# Mutating a minibinder against a bacterial glycosyltransferase

The target is a bacterial glycosyltransferase involved in cell wall biogenesis, possibly just one domain of it.

Target sequence: MHTNLDKIKLTVITPVFNGEAFIEGCLQNVIEQNCPFAEHLIVDGGSKDKTVKILEDYSKKHSHIRFISENDNGQSDAMNKGIKMAKGDIISFLNVDDIYSYSFSKNLK

Starting binder sequence: MKKKEITIELTLFDPETGKKYTVDVEGESPKPSLNEQLKLAKKAIEKIPELKEKSILIVIQSVKQ

In silico complex, binder last:
Amino acid sequence: MHTNLDKIKLTVITPVFNGEAFIEGCLQNVIEQNCPFAEHLIVDGGSKDKTVKILEDYSKKHSHIRFISENDNGQSDAMNKGIKMAKGDIISFLNVDDIYSYSFSKNLK
Amino acid sequence: MKKKEITIELTLFDPETGKKYTVDVEGESPKPSLNEQLKLAKKAIEKIPELKEKSILIVIQSVKQ
């Protein structure tokens, strides 16, 4: 039951593998959205670079951030794992090298 | 087009049944913030009451016009 629409929660799922160049920007983008109804769930596919260390540091400081790290068979596998772990009623996928729009946009240019 | 009232096509996917629901909703931006995406999903659920009975929905967005 998705229930009372005022109580609908969103899980952002981000699959990542060896994403040390992008993961911090991705995490910070979602932090900057300031959405109290969202969690950010990162599904790490067994990264060998600094990705997991960065995830550990951010999840300690930001309660909306959760992650799991284990070997997987690619992005579809990570997406399925994320769906099973999501606590929200609505799921949105955000690739690790992408961002949601927000206030830096502009007036313009 | 001004920044008001564009038509956004949302696809909501039920992973338990594999069924997709496509609905047009009014939005303000072709590239939503996270809060805007939540608002659009709520509008879609209001238009298709069956969706309130689903435990999880995956939102996929594309822009029309």
């Amino acid at each position: 039951m998705h229930t009372n629409l005022d109580k609908i929660k969103l899980t952002v799922i981000t699959p990542v593998f060896n994403g040390e160049a992008f993961i911090e920007g991705c995490l910070q983008n979602v932090i900057e959205q300031n959405c109290p109804f969202a969690e950010h769930l990162i599904v790490d596919g067994g990264s060998k670079d600094k990705t997991v260390k960065i995830l550990e540091d951010y999840s300690k400081k930001h309660s909306h951030i959760r992650f799991i790290s284990e070997n997987d068979n690619g992005q579809s596998d990570a997406m399925n794992k994320g769906i099973k772990m999501a606590k929200g009623d609505i799921i949105s996928f955000l690739n690790v090298d992408d961002i949601y729009s927000y206030s830096f946009s502009k007036n313009l240019k | 087009m001004k920044k008001k009232e564009i038509t956004i096509e949302l696809t909501l996917f039920d992973p338990e049944t594999g069924k997709k629901y496509t609905v047009d909703v009014e939005g303000e931006s072709p590239k939503p913030s996270l809060n805007e995406q939540l608002k659009l999903a709520k509008k879609a659920i209001e238009k298709i009451p069956e969706l309130k009975e689903k435990s999880i929905l995956i939102v996929i967005q594309s822009v029309k016009q």

Every structure and binding effect described here is a computational prediction, not a measurement.

Mutant 1. Lys52→Leu in a binder loop and Ile58→Tyr in the third strand make predicted affinity fall sharply. Ile58 rests against target Ile83, Ile91 and Phe93, a hydrophobic patch. Tyrosine misses Phe93, and binder Pro15 and Ile56 also lose their hold on the patch, suggesting that the rigid ring fits poorly. Leu52 gains a backbone hydrogen bond to target Thr3.

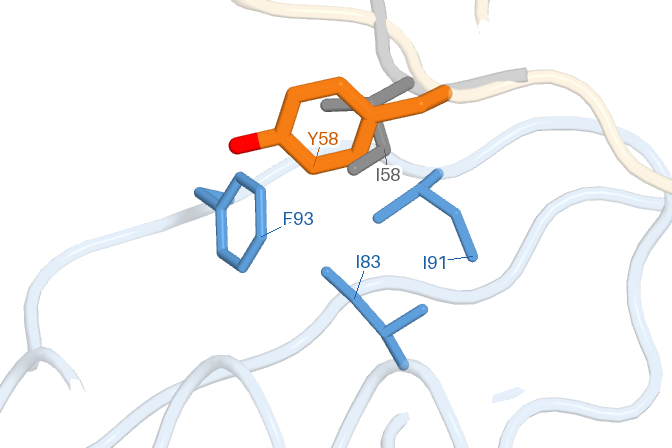
Ile58→Tyr beside target Ile83, Ile91 and Phe93, with the old side chain gray, the new one orange and target residues blue. In every panel, a dashed line is a polar contact in that particular model; the text goes by what most predictions agree on, which may be fewer bonds.

Mutant 2. With Gln37→His and Lys39→Val in the helix, Glu53→Gly in a loop and Leu57→Ile in the third strand, the binder is far inferior by the score. His37 preserves the hydrogen bond to target Ser92, and positions 39 and 53 make no lasting contact. Ile57 keeps its backbone pairing with target Asp89 and Ile91 but leaves Ile90, while the helix loses target Leu5 and Phe37. Reduced nonpolar packing may explain the drop.

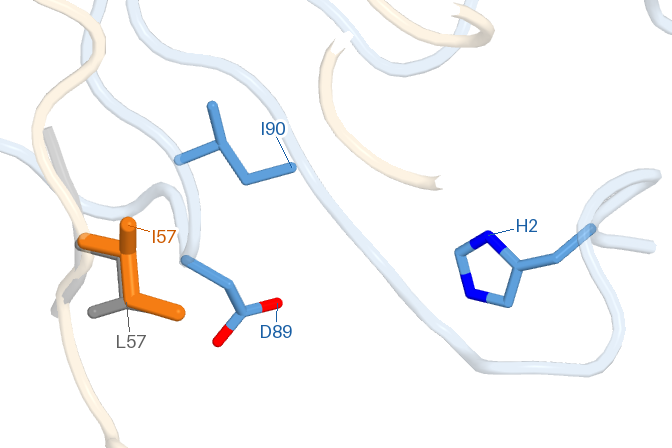
Leu57→Ile with target His2, Asp89 and Ile90.

Mutant 3. The loop mutations Pro15→Trp, Lys31→Phe and Leu51→Ala, together with Leu57→Phe, are predicted to be very harmful. Trp15 still touches target Ile83, and Phe31 bonds to target Ser101 through its backbone, although binder Pro32 no longer does. Phe57 stops packing against target Ile90. That loss echoes the previous mutant, but four simultaneous mutations prevent assigning blame.

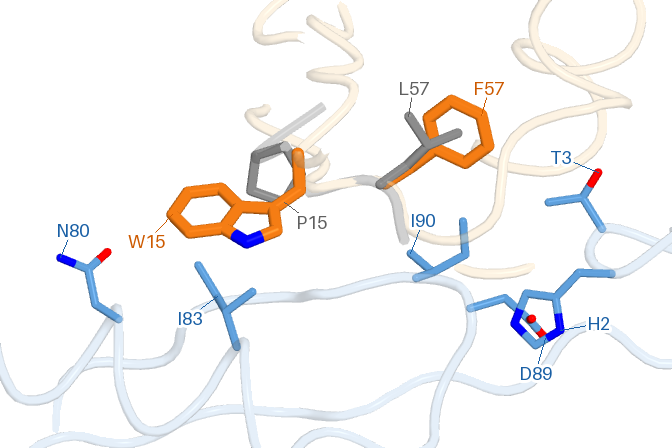
Leu57→Phe and Pro15→Trp with target Ile83, Asp89 and Ile90.

Mutant 4. Predicted affinity falls steeply with Pro32→Val, Leu34→Thr, Leu51→Ile and Ile58→His. Leu34, early in the helix, nestles among target Leu10, Val12, Gln33, Cys35 and Tyr100; the shorter, polar threonine misses Val12 and Cys35. His58 retains only target Ile91 of the three patch residues. Two hydrophobic anchors thus shrink at once, probably outweighing the new contacts of Val32 with target Tyr102.

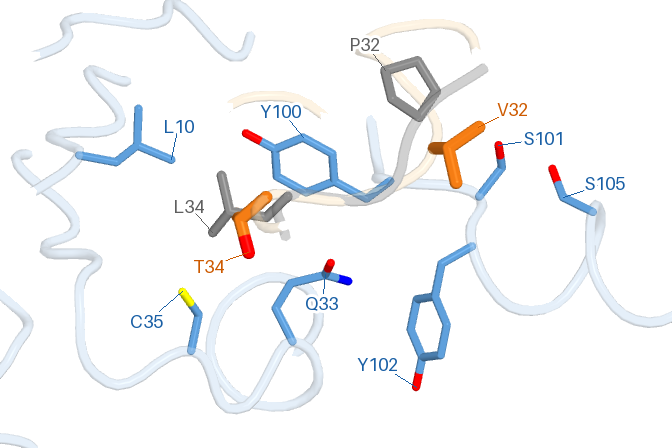
Leu34→Thr and Pro32→Val with target Leu10, Gln33, Cys35, Tyr100, Ser101 and Tyr102.

Mutant 5. Two loop mutations, Pro32→Trp and Ser55→Thr, leave the binder inferior by the score. Trp32 loses proline's backbone bond to target Ser101 and only grazes the surface. The binder also shifts: Thr55 reaches target Ile91, and Ile56 takes over the pairing with target Asp89 from Leu57, which leaves Ile90. The strand appears to slide by one residue, although the cost could arise at either site.

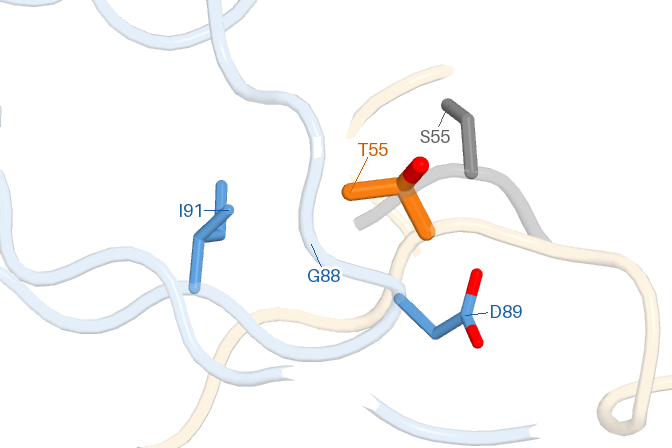
Ser55→Thr with target Gly88, Asp89 and Ile91, the old binder overlaid on the new pose.

Mutant 6. Pro15→Met plus Ile58→Phe is predicted to be strongly harmful. Met15 keeps the contact with target Ile83. Phe58 gives up side-chain packing on the Ile83, Ile91 and Phe93 patch, lying instead against target Ile90 and pairing with the Ile91 backbone. Since tyrosine and histidine also fit poorly here, ring shape seems a likelier problem than polarity alone.

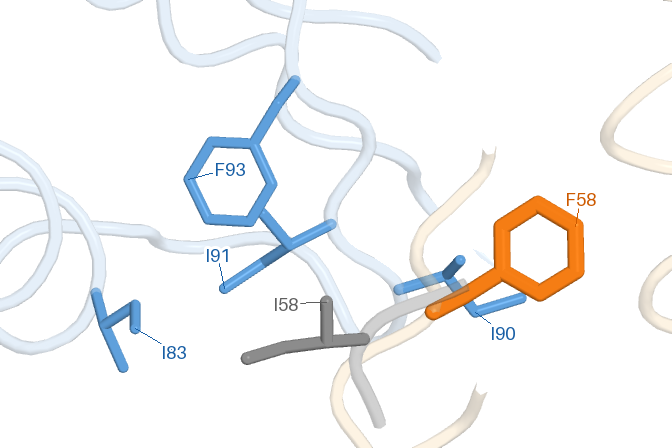
Ile58→Phe with target Ile83, Ile90, Ile91 and Phe93.

Mutant 7. Combining Lys54→Asn, in the loop before the third strand, with Leu57→Ser gives a large fall in predicted affinity. Position 54 has little contact to lose. Ser57, however, forfeits both the packing on target Ile90 and the backbone bonds to target Asp89 and Ile91. Serine can make those bonds in principle, so a larger nonpolar side chain probably helps hold the strand in place.

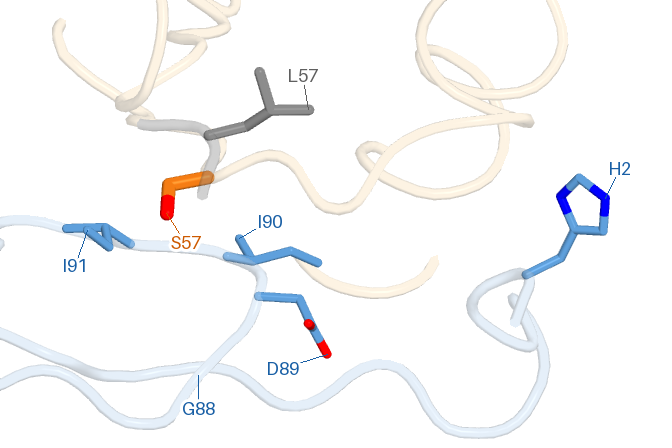
Leu57→Ser with target Gly88, Asp89, Ile90 and Ile91.

Mutant 8. Four loop mutations, Pro32→Asp, Ser33→Asn, Leu51→Ala and Lys52→Gln, are predicted to be harmless, and the parent sequence stays. Binder positions 31 and 32 lose their bonds to target Ser101, but Asp32 and Asn33 bond to target Gln33, and Gln52 pairs with the backbone of target His2. These polar contacts seem exchangeable.

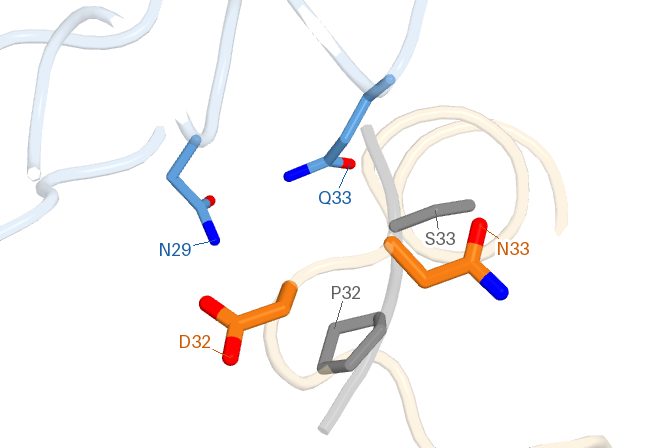
Pro32→Asp and Ser33→Asn with target Asn29 and Gln33, the old binder overlaid on the new pose.

Mutant 9. Lys31→Tyr and Ser55→Leu yield a mutant markedly inferior by the score. Tyr31 adds a backbone pairing with target Ser101 as binder Pro32 loses one, and Leu55 leans on target Asp89, an unpromising partner for a hydrocarbon. The binder moves, separating Pro15 from target Ile83 and Ile56 from target Ile91. Disturbance of this patch may be the cost.

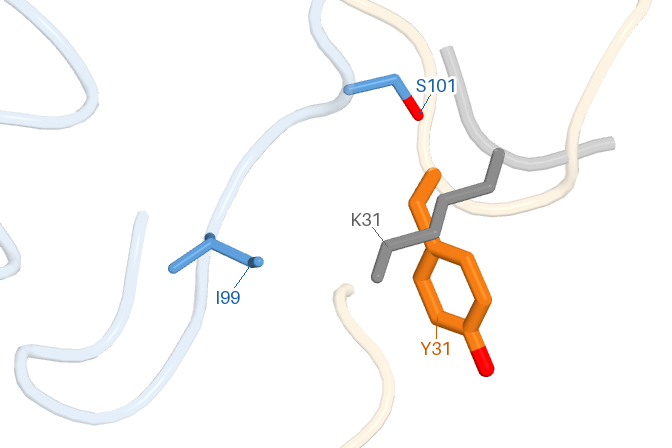
Lys31→Tyr with target Ile99 and Ser101.

Mutant 10. When the loops receive Pro15→Arg and Lys54→Ile, predicted affinity falls. Arg15 trades packing on target Ile83 for a hydrogen bond to the target Gly88 backbone, and Ile54 bonds through its backbone to target Thr3. Meanwhile the helix loses contacts with target Ile8 and Gln33. Exposed hydrogen bonds compete with water, so the new ones may repay little of the lost packing.

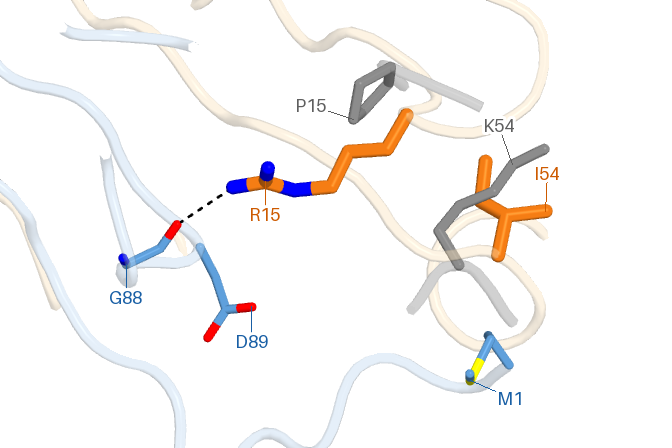
Pro15→Arg and Lys54→Ile with target Met1, Gly88 and Asp89, the old binder overlaid on the new pose.

Mutant 11. Leu34→Ile with Lys54→Glu is predicted to be highly harmful. Ile34 keeps most of leucine's partners but exchanges target Val12 for Ala38, and its neighbor Asn35 loses a bond to target Gln33. Glu54 has no persistent contact. Like threonine, isoleucine branches close to the backbone and misses Val12, so leucine's shape may matter, though the charge reversal at 54 could contribute.

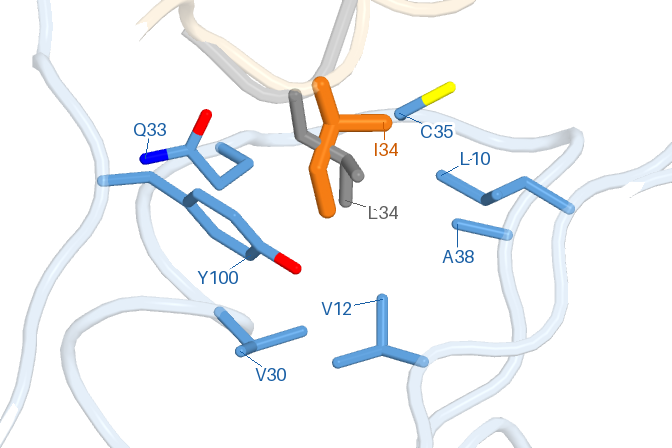
Leu34→Ile with target Leu10, Val12, Gln33, Cys35, Ala38 and Tyr100.

Mutant 12. Pro32→Gly and the helix mutation Lys42→Ala are inferior to the parent sequence by the score. Ala42 still touches target Ile8 but cannot reproduce lysine's hydrogen bond to the target Leu5 backbone. Gly32 loses the bond to target Ser101 and probably loosens the loop. Either mutation could be responsible.

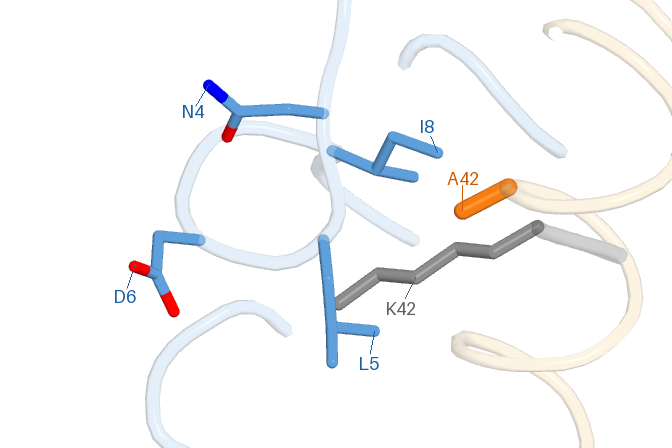
Lys42→Ala with target Asn4, Leu5, Asp6 and Ile8.

Mutant 13. Pro15→Glu, Lys42→Thr, Leu51→Arg and Lys52→Ile together make predicted affinity fall. Glu15 leaves target Ile83, Thr42 merely brushes target Ile8, and neither 51 nor 52 settles on the target. The binder shifts, and its Ile45 and Glu46 come away from target Leu5. A long side chain at 42 may help secure this end of the helix.

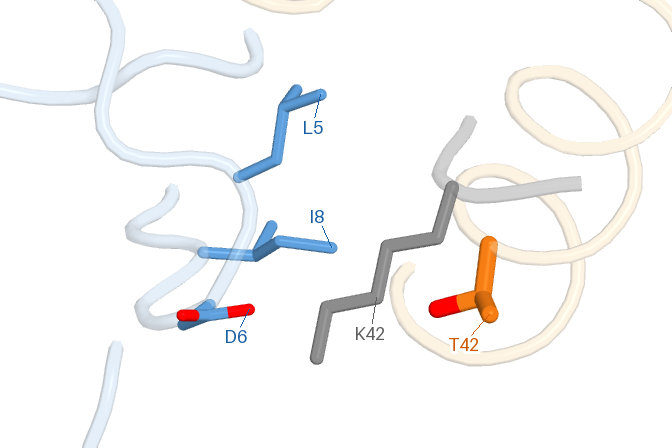
Lys42→Thr with target Leu5, Asp6 and Ile8.

Mutant 14. Ile56→Leu and Ile58→Met, both in the third strand, are predicted to be helpful, and this mutant becomes the parent sequence. Leu56 keeps target Ile91 and adds Asp89. Met58 retains target Ile83, Ile91 and Phe93, as none of the rings did, perhaps because its flexible chain adapts to the patch. Binder Val59 loses target Ile90, so the gain may reflect closer fit more than extra contact.

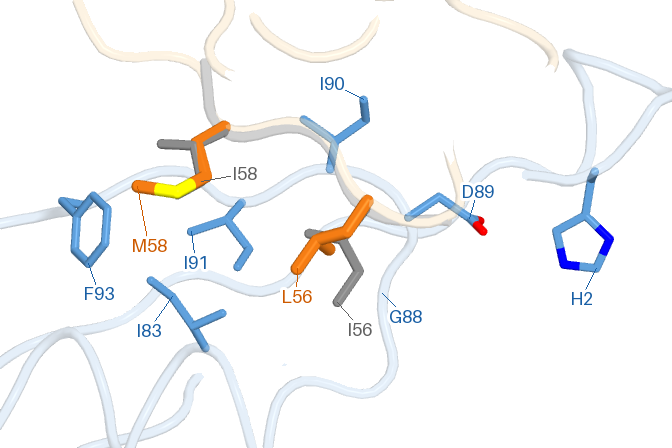
Ile56→Leu and Ile58→Met with target Ile83, Asp89, Ile91 and Phe93.

Mutant 15. With Leu34→Glu, Gln37→Met, Ser55→Arg and Leu57→Phe, predicted affinity falls drastically. The complex cannot be modelled reliably, so the new contacts are unknown. A charge in leucine's place beside target Leu10 and Val12 is a plausible cause, since burying a carboxylate is costly, but Phe57 also appeared in a poor mutant earlier.

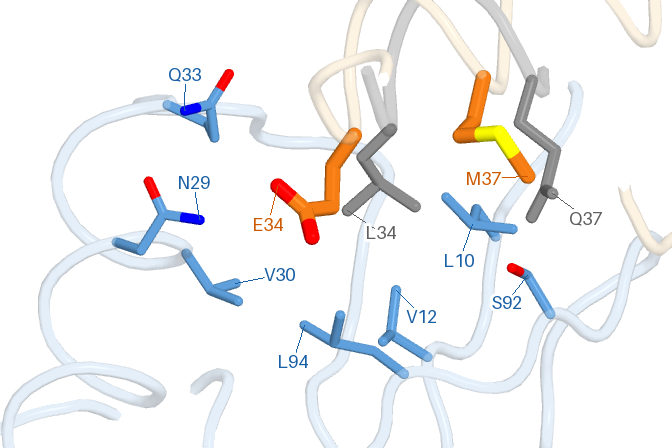
Leu34→Glu and Gln37→Met with target Leu10, Val12, Gln33 and Ser92.

Mutant 16. The mutant carrying Gln37→Asn, Lys52→Arg, Ser55→Lys and Leu57→Ile is superior by the score and becomes the parent sequence. Asn37 loses the bond to target Ser92, but Arg52 bonds to the target Thr3 backbone. Lys55, where serine made only glancing contact, bonds to the backbone of target Ile83 and Ala86 and packs against Ile91. Ile57 moves from target Ile90 onto Ile83, Ile91 and Phe93, implying that the strand has slid by one residue. The same Leu57→Ile mutation missed this patch in mutant 2, so its value probably depends on its neighbors.

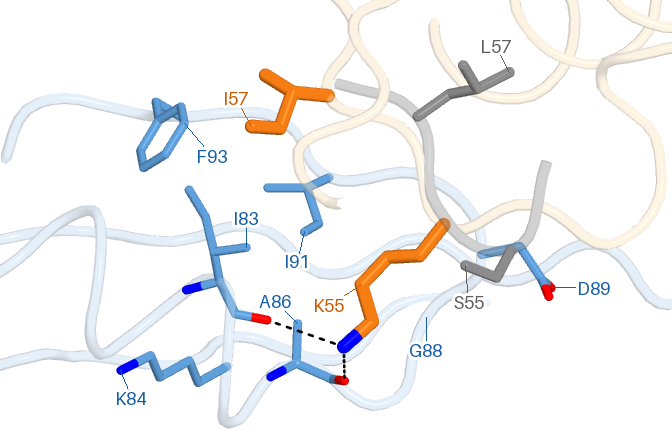
Leu57→Ile and Ser55→Lys with target Ile83, Ala86, Ile91 and Phe93.

Mutant 17. Asn37→Glu, Arg52→Lys, Glu53→Asn and Ile57→Val leave predicted affinity about level, so none is kept. Val57 covers the same patch as isoleucine. Glu37 restores the bond to target Ser92 and touches Tyr100, while Lys52 loses target Thr3. These polar changes may cancel, or may each matter little.

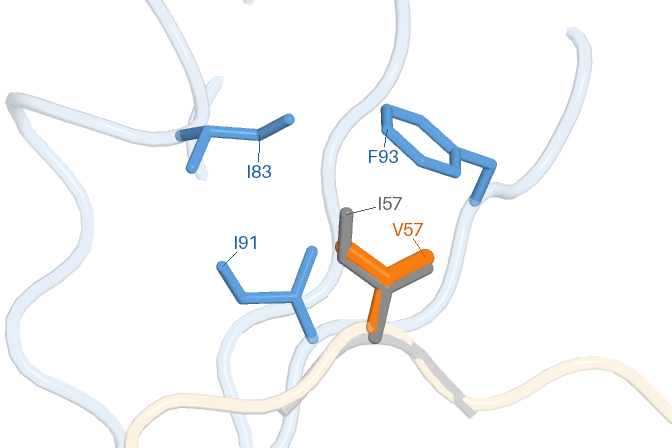
Ile57→Val with target Ile83, Ile91 and Phe93.

Mutant 18. Lys4→Asn, near the binder's amino terminus, and Glu46→Lys, in the helix, are predicted to be harmless but are not adopted. Position 4 stays clear of the target, and Lys46 only skims target Leu5, against which glutamate packs. That contact appears dispensable.

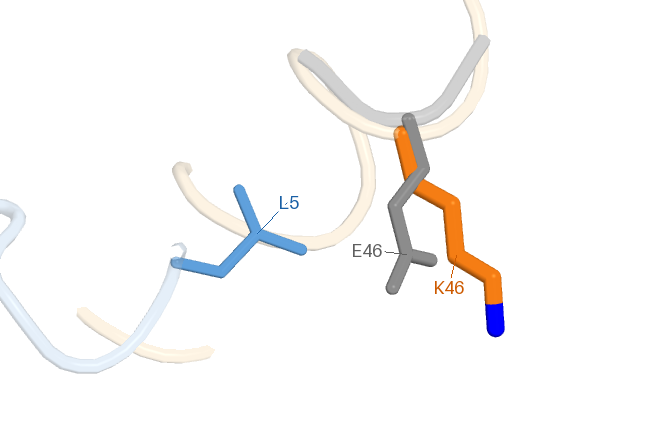
Glu46→Lys with target Leu5.

Mutant 19. Pro15→Thr and the helix mutation Asn35→Leu are neither superior nor inferior by the score, and the parent sequence stands. Thr15 maintains contact with target Ile83. Leu35 still packs against target Cys35 but cannot make asparagine's hydrogen bond to the target Gln33 backbone, apparently at little net cost.

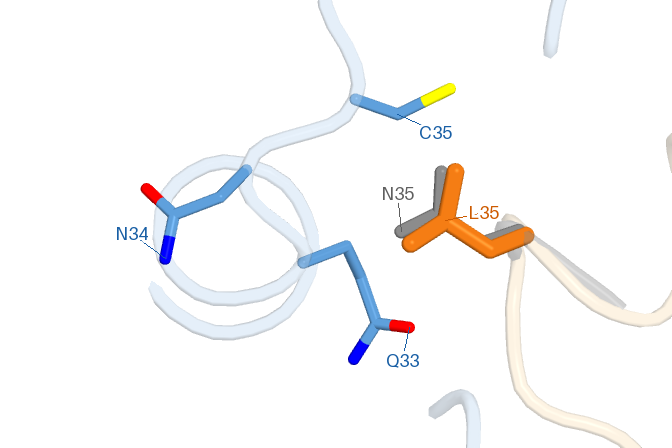
Asn35→Leu with target Gln33, Asn34 and Cys35.

The best design is mutant 16, which includes both mutations from mutant 14. It is far superior to the starting binder by the score, and its interface is predicted with confidence.

Final binder sequence: MKKKEITIELTLFDPETGKKYTVDVEGESPKPSLNENLKLAKKAIEKIPELREKKLIMVIQSVKQ

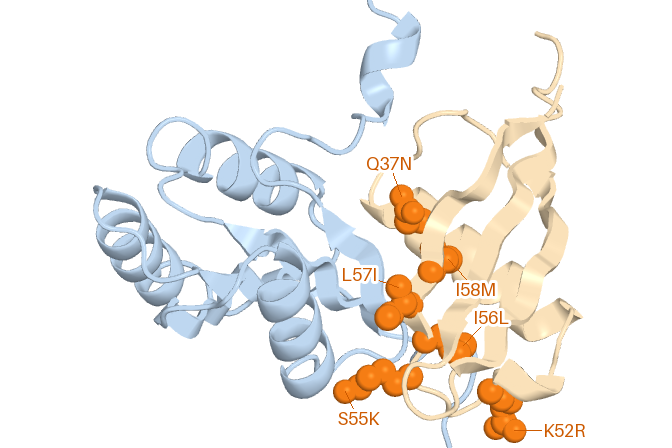
The final complex, with the target pale blue, the binder pale orange and side chains that differ from the start as orange spheres.

The predictions favor two hydrophobic anchors. One is the binder's helix, with Leu34 beside target Leu10, Val12, Cys35 and Tyr100, and Leu38, Ala41, Lys42 and Ile45 covering target Phe37, Ile8, Ile90 and Leu5. Every mutant replacing Leu34 or shortening Lys42 fares worse, although each carries other mutations too.

The other anchor is the third strand, which pairs with the backbone of target Asp89 and Ile91 and presents aliphatic side chains on both faces. In the final arrangement, Leu56 and Met58 lie against target Ile90, isoleucine or valine at 57 covers target Ile83, Ile91 and Phe93, and Lys55 supplies both packing and hydrogen bonds. Proline or threonine at 15 adds contact with target Ile83.

Polar contacts at the rim look more negotiable, including those of binder positions 32, 35, 37 and 52. The predictions argue against rings at 57 or 58, serine at 57, charges at 15 or 34, and trading nonpolar packing for exposed hydrogen bonds.